Refining a minibinder against LolA

The target is the outer membrane lipoprotein carrier protein LolA from a Bacteroidota bacterium.

Target sequence: MSHAGLSAYLCGVRYLWVWVGAVALAQVDPRADQLVRRSRKKLKSLEFMTVQFTYSVENRADTTQKRINRAGTLWYRPRQNKFRIDLGDVAILSDGKTVWQFLKKEREVNISSYDPKEGFSLDRVFRVYDQDMKVRFDKTETVGGRSVHKVSLFPISDTTEYFRVEVWIDPQTELPQRMRLSNRDGTVVEYQLKGYDTRPLADSLFVFDVKKHPGVQVIDLR

Starting binder sequence: MRRASESAAAFFAAFLRLYHYLYSRYEKRKKNGGDDDDDDDELLEIKMFLYLGVFFSFLFLLFS

This is the structural model for those sequences.
Amino acid sequence: MSHAGLSAYLCGVRYLWVWVGAVALAQVDPRADQLVRRSRKKLKSLEFMTVQFTYSVENRADTTQKRINRAGTLWYRPRQNKFRIDLGDVAILSDGKTVWQFLKKEREVNISSYDPKEGFSLDRVFRVYDQDMKVRFDKTETVGGRSVHKVSLFPISDTTEYFRVEVWIDPQTELPQRMRLSNRDGTVVEYQLKGYDTRPLADSLFVFDVKKHPGVQVIDLR
Amino acid sequence: MRRASESAAAFFAAFLRLYHYLYSRYEKRKKNGGDDDDDDDELLEIKMFLYLGVFFSFLFLLFS
């Protein structure tokens, strides 16, 4: 046996030991894991959900860059994969089979198929849902006399654009109230969820009716 | 991948497709219209759809 062969074997064993250590650290925070699991279950239990939200973008490494603040509304039926998101000038909606992207100023609607496989292919840059994440309980904050739990999610990979996702969860509702995305280039994106309305939603919310938008140009990408 | 992850992937695809569509139109207009100060603001507005895609994807990771 050559010296090169033995050296490669020892390097392989050392590398395996490092991986085992990383997995063990990811399992150290059972409180954060339980909080996230409970919040997931709560979100899945909702038949109807309406959320008004705000979002902002700033770059903390370049304070000369314009800060953006915007608002939107999400209408969602989680168990049926039906959604509508209105961002003012743009609306995006799906009935679980078709996706519409409505550009209001341009008076255009793009039509595509509901295709989760395309999202898996496009996730290579952000690595959101196929990403191993370390979860950590950060702290409990008091906001308006109510406790809110803050957790952080850290991607294990160093190839993602972001390095930290902060989530504030209301322990009474078990629902997220605030999220912050921190990117490696100094960009920080923050989202605030202004409560959850669970009253029933009409199915017509999740279909784009061309007849209600005279003059709209239809671009069918199916 | 889990079925809940498929919902997150569909949200992500919708926003990413919108981003690419708007960015392509922005670039075409730039070639025909020249530069002005509003271009940096418009580009940042278009990038916000990427961040919305990420946001809704993380929201739906809580479903998986």
């Amino acid at each position: 046996m050559s010296h090169a062969g033995l050296s490669a074997y020892l390097c392989g064993v050392r590398y395996l030991w490092v991986w085992v250590g990383a997995v063990a650290l990811a399992q150290v925070d059972p409180r954060a894991d339980q909080l996230v699991r409970r919040s997931r279950k709560k979100l899945k239990s909702l038949e109807f959900m309406t959320v008004q939200f705000t979002y902002s973008v700033e770059n903390r490494a370049d304070t000369t860059q314009k800060r953006i603040n915007r608002a939107g509304t999400l209408w969602y039926r989680p168990r049926q994969n039906k959604f509508r998101i209105d961002l003012g000038d743009v609306a995006i909606l799906s009935d679980g089979k078709t996706v519409w992207q409505f550009l209001k100023k341009e008076r255009e609607v793009n039509i595509s198929s509901y295709d989760p496989k395309e999202g898996f292919s496009l996730d290579r840059v952000f690595r959101v849902y196929d990403q191993d994440m370390k979860v950590r309980f950060d702290k409990t904050e008091t906001v308006g006399g109510r406790s809110v739990h803050k957790v952080s999610l850290f991607p294990i990979s160093d190839t993602t654009e972001y390095f930290r996702v902060e989530v504030w969860i209301d322990p009474q509702t078990e629902l997220p109230q605030r999220m912050r995305l921190s990117n490696r280039d100094g960009t920080v994106v923050e989202y605030q969820l202004k409560g959850y309305d669970t009253r029933p939603l009409a199915d017509s919310l999740f279909v784009f009716d061309v007849k209600k938008h005279p003059g709209v140009q239809v671009i069918d990408l199916r | 991948m889990r079925r809940a992850s498929e919902s997150a992937a569909a949200f992500f695809a919708a926003f990413l497709r919108l981003y690419h569509y708007l960015y392509s139109r922005y670039e075409k207009r730039k070639k025909n219209g020249g530069d002005d100060d509003d271009d940096d603001d418009e580009l940042l507005e278009i990038k916000m759809f990427l961040y919305l895609g990420v946001f809704f994807s993380f929201l739906f990771l809580l479903f998986s």

All structures and changes in binding described here are computational predictions, with no laboratory measurement behind them.

The first variant changes L to Y at position 16, in the binder's first helix, and it ranks higher than the starting design. Both side chains rest against target L122, so the local contacts do not explain the gain. Farther away, binder F63 picks up target I169. This variant becomes the parent sequence, on which further mutations are made and against which they are judged.

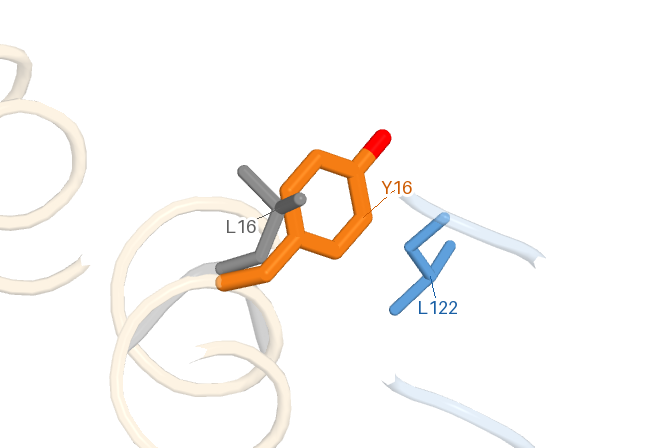
L to Y at position 16 beside target L122, with the old side chain gray, the new one orange and the target blue. Throughout, dashed lines are the polar contacts of just the one model drawn; only those that persist from model to model count as bonds in the text.

Mutating S to L at position 57, in the second helix, is predicted to diminish binding. Serine hydrogen bonds to target Y129, whereas leucine can only lean on that residue and its neighbor F126. The lost bond may matter, as may the contacts that the start of the binder's first helix loses with target P116 and F120. The parent sequence keeps S57.

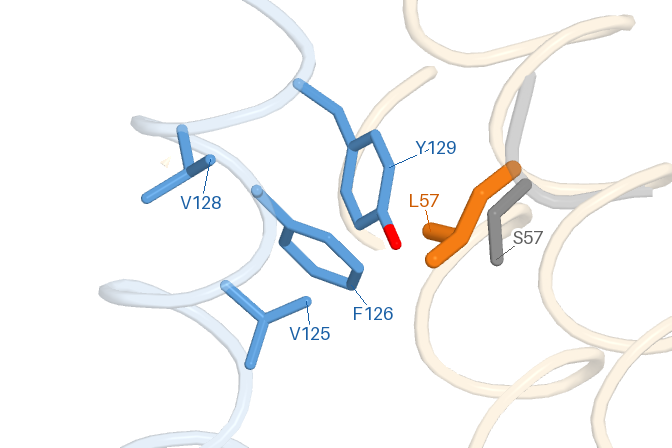
S to L at position 57, with target F126, V128 and Y129.

With Y to M at position 51, the design ranks lower. Tyrosine spans target V57, T187 and V189. Methionine keeps V189 and the backbone hydrogen bond to target Y191, but trades the other two for F126. A broad ring probably covers this strand surface better than a thin, flexible chain, and Y51 stays.

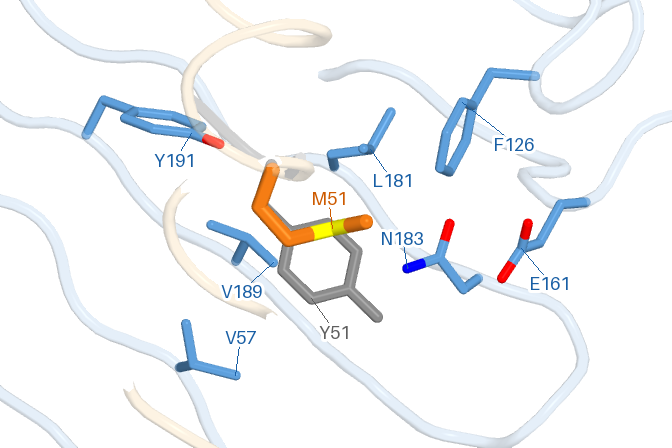
Y to M at position 51, among target V57, F126, V189 and Y191.

The next variant combines F to M at position 12, L to S at position 18, Y to T at position 21 and F to D at position 63. It ranks lower and is set aside. Binder M12 keeps the same partners, but S18 loses target I92, and T21 gives up target L103 and a hydrogen bond to E108. Binder D63 leaves the largely nonpolar pocket around target V36, L43 and V167, where a charge would be costly to bury. Lost hydrophobic contact is a likely cause, though no single mutation can be blamed.

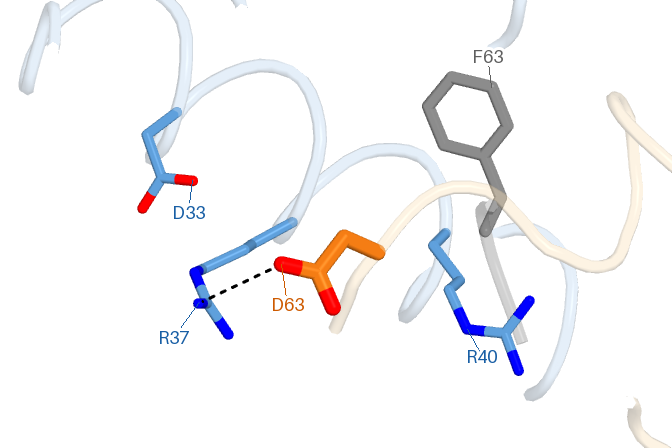
F to D at position 63 near target D33, R37 and R40, with the old binder overlaid on the new pose.

Together, A to R at position 9, A to S at position 13, L to Q at position 44 and L to F at position 59 are predicted to diminish binding. The new contacts look attractive: binder R9 forms a salt bridge with target D123, Q44 hydrogen bonds to target Q65, and F59 settles against target L43 and L193. However, position 44 loses target I68 and binder F55 loses target L193, which may outweigh the gains. None of these mutations is carried forward here.

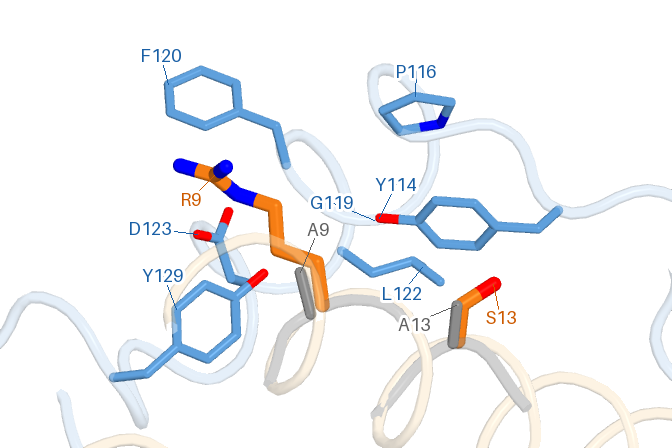
A to R at position 9 and A to S at position 13, with target G119, F120, D123 and Y129.

Changing F to M at position 60 leaves the ranking about level. Phenylalanine touches target M49, L74 and Y76, while methionine retains only Y76. The site seems to tolerate a slimmer hydrophobic residue, but the parent sequence is unchanged.

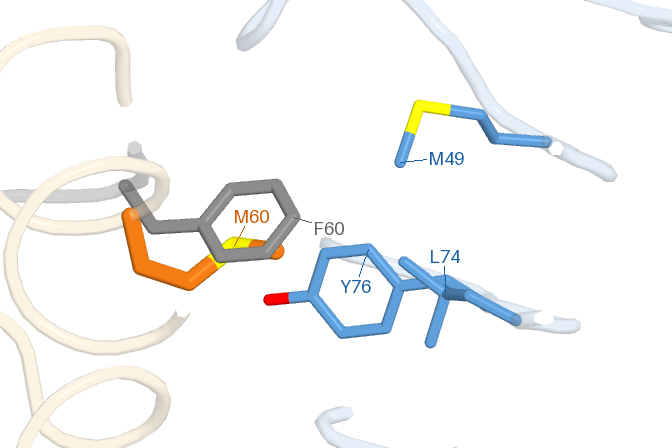
F to M at position 60, beside target M49, L74 and Y76.

A variant with A to H at position 14 ranks lower. Histidine preserves the backbone hydrogen bond to target Q101 and also reaches F83, V99 and Y114. Meanwhile, binder S7 loses its hydrogen bond to target N81, and binder F11 loses target I85. The ring may be too bulky here, nudging the helix away from its other partners, so alanine is retained.

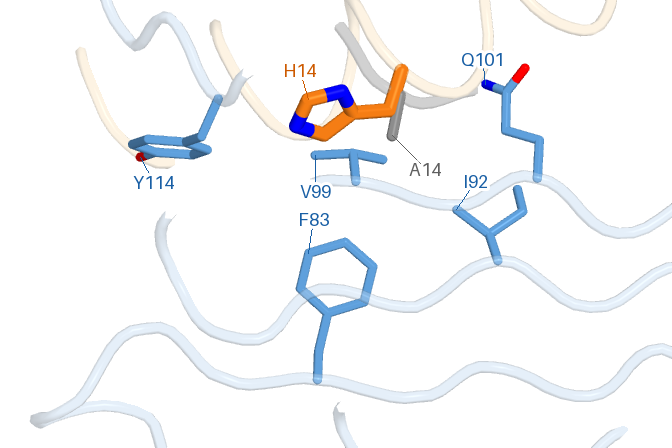
A to H at position 14, with target F83, V99, Q101 and Y114.

Pairing L to Y at position 59 with F to W at position 60 is predicted to diminish binding. Where leucine only grazed the target, tyrosine fits against its L43, M49, P176 and L193 and hydrogen bonds to its Y196. Tryptophan exchanges target M49 and L74 for P78. Binder F55 loses target L193, as it did in the variant containing F59, which hints that a ring at position 59 crowds it. The pair is dropped.

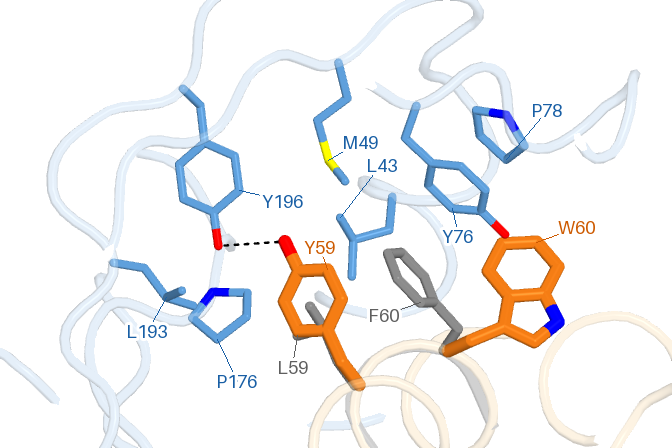
L to Y at position 59 and F to W at position 60, with target L43, Y76, P78, L193 and Y196.

When E to F at position 6 accompanies R to H at position 17, predicted binding is essentially unchanged. Binder F6 gains target N81 and Y114, while H17 forfeits arginine's hydrogen bond to target S112 and salt bridge with E118. The effects may cancel, or both may be small. The parent sequence stands.

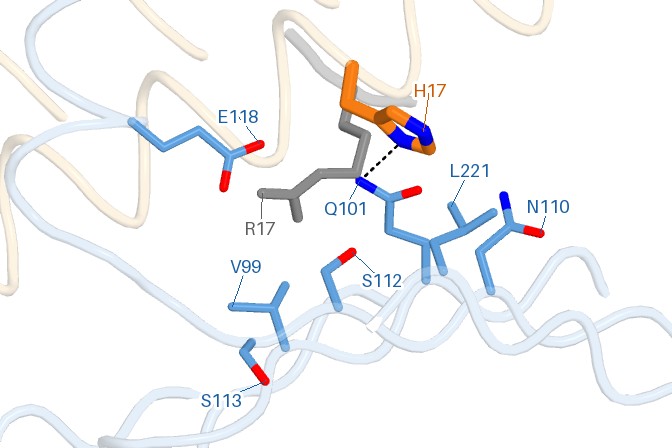
R to H at position 17, near target Q101, S112 and E118.

The mutation F to Y at position 11 ranks lower and is not kept. Phenylalanine sits among target L74, Y76, F83 and I85, whereas tyrosine holds only the two aromatic partners. The sole chemical difference is a hydroxyl, which finds no hydrogen bond to the target and presumably suits this nonpolar patch poorly.

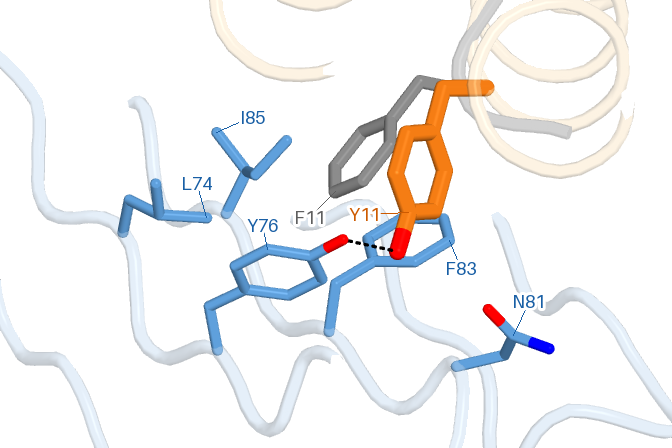
F to Y at position 11, among target L74, Y76, F83 and I85.

Introducing F to Q at position 12 along with A to Y at position 14 gives a variant that ranks lower. Glutamine replaces nonpolar contact with target F126 by a hydrogen bond to its backbone. Tyrosine reaches the same target residues that histidine did at position 14, and binder A9 loses target P116 and F120. This again suggests crowding, although the loss of the binder's F12 ring could contribute. Both mutations are discarded.

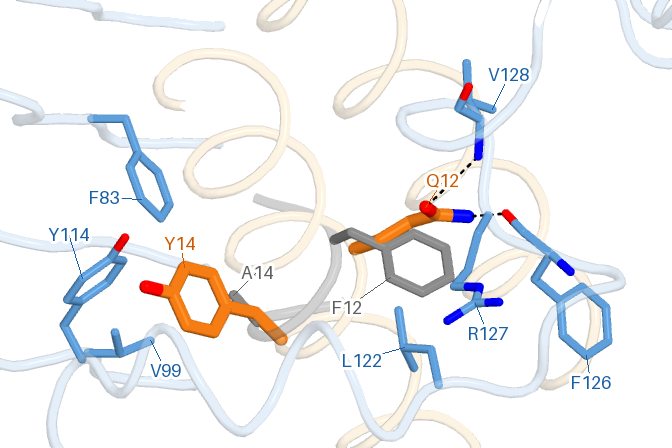
F to Q at position 12 and A to Y at position 14, with target F83, V99, Y114, L122 and F126.

Switching L to K at position 44 is predicted to diminish binding. Leucine lies against target Q65 and I68, lysine keeps only I68, and binder D41 loses target K66. A positive charge may be unwelcome so near that target lysine. With glutamine also appearing in a lower-ranked variant, the site seems to prefer a nonpolar residue, and L44 remains.

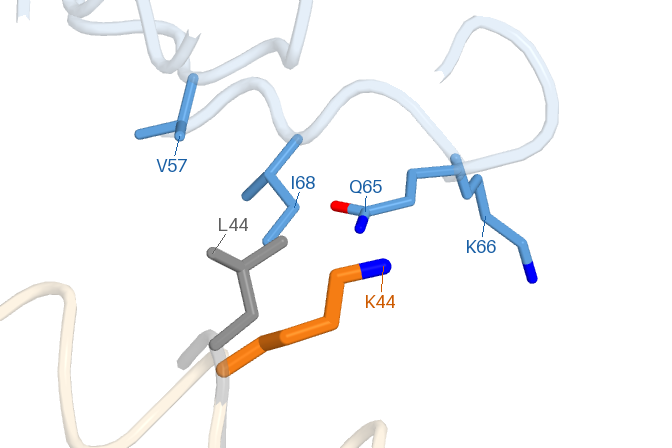
L to K at position 44, beside target Q65, K66 and I68.

A variant carrying R to H at position 25 and F to W at position 63 ranks lower. Histidine makes no lasting contact where arginine formed salt bridges with target E106 and E108. Tryptophan, despite its size, keeps target V36, L43 and V167 but loses S39, R40, I169 and P176. Either mutation could account for the decline, and neither is adopted.

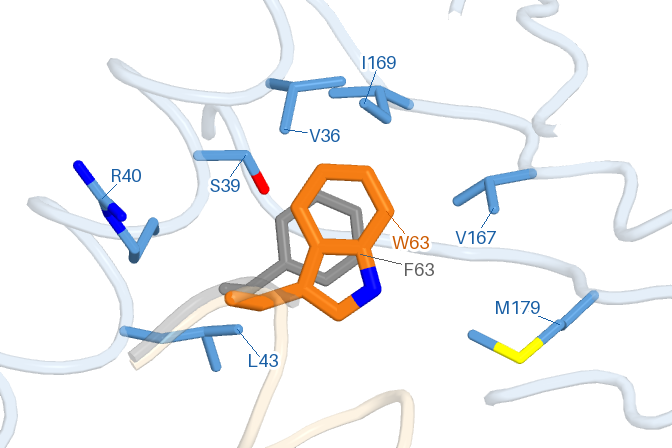
F to W at position 63, with target V36, L43, V167 and I169.

Combining R to K at position 17 with L to N at position 61 is predicted to boost binding. Lysine preserves the salt bridge with target E118 but lets go of S112, and asparagine only brushes target Y129, against which leucine rested. The benefit may arise elsewhere: binder K47 gains a salt bridge with target E161, and binder Y51 gains hydrogen bonds to target E161 and N183. Both mutations enter the parent sequence.

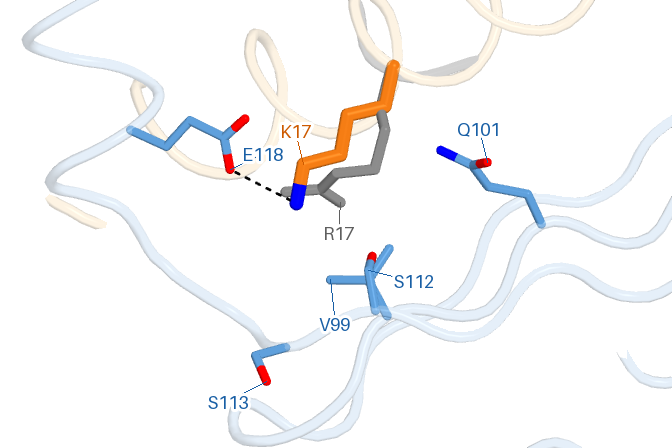
R to K at position 17, near target S112, S113 and E118.

On this new background, A to L at position 10 plus V to N at position 54 ranks higher. Alanine touched only target Y114, while leucine extends to N81, F83 and S94 as well, apparently filling spare room. Asparagine trades valine's contacts with target V128 and L181 for a hydrogen bond to Y129. Their contributions cannot be separated, and both are carried forward.

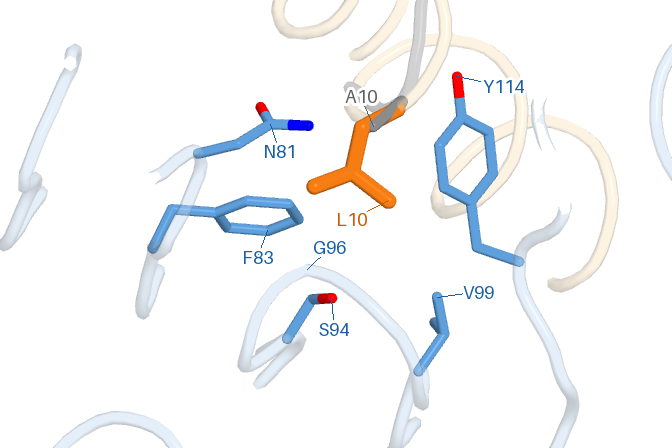
A to L at position 10, among target N81, F83, S94 and Y114.

Another variant brings S to N at position 7, A to S at position 13, A to S at position 14 and L to F at position 62. The set is predicted to boost binding and becomes the parent sequence. Binder S7 hydrogen bonded to target N81, whereas N7 bonds to target Y76 and the backbone of P78. Binder F62 keeps the backbone hydrogen bond to target R40 and lays its ring against V36, R40 and L153. The two new serines retain the alanines' partners, making positions 7 and 62 plausible but unproven sources of the gain. Binder S13 also appeared in a lower-ranked variant, a reminder that a group's outcome says little about each member.

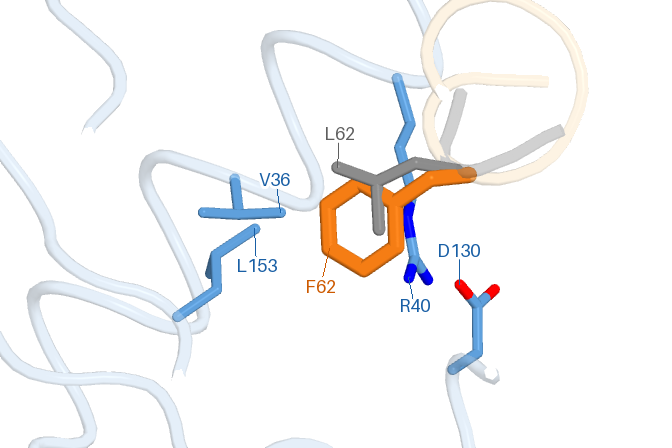
L to F at position 62, with target V36, R40, D130 and L153.

This last variant is the best overall. It ranks far higher than the starting design, and its interface is predicted with confidence.

Final binder sequence: MRRASENAALFFSSFYKLYHYLYSRYEKRKKNGGDDDDDDDELLEIKMFLYLGNFFSFLFNFFS

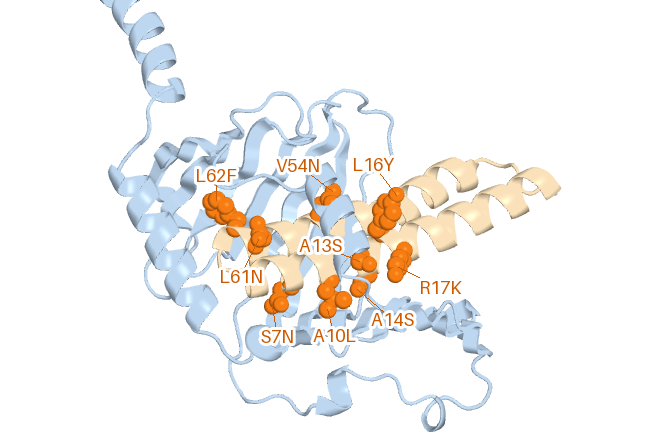
The final complex, with the target pale blue, the binder pale orange and side chains that differ from the start as orange spheres.

The predictions favor a binder whose two helices present a broad hydrophobic surface to LolA. On the first helix, L10, F11, F15 and L18 cover the target strands around F83, I85 and I92, while binder F12 meets target L122 and F126. On the second, L44, M48, F49, Y51, L52, F55, F56 and F58 extend that surface, and F62 and F63 sit against the target helix bearing V36, R40 and L43. Single mutations give the clearest preferences: phenylalanine over tyrosine at binder position 11, leucine over lysine at 44, tyrosine over methionine at 51 and serine over leucine at 57. Tyrosine is also favored at 16, although it is not among the final design's main contacts, and position 60 accepts either phenylalanine or methionine.

Around this core, the favored design matches polar side chains to specific partners. Binder N7 hydrogen bonds to target Y76, and binder K17, R25 and E45 form salt bridges with target E118, E108 and R70, respectively. Binder position 14 fares best with a small residue such as alanine or serine.

The predictions argue against a ring at position 14 and against extra polarity at 11 or 44. On the weaker evidence of combined mutations, they also disfavor aromatic residues at 59 and replacing the phenylalanine at 12 or 63. Several lower-ranked variants gain contacts at the mutated site while losing them nearby, so a larger side chain is best judged by its effect on the whole interface.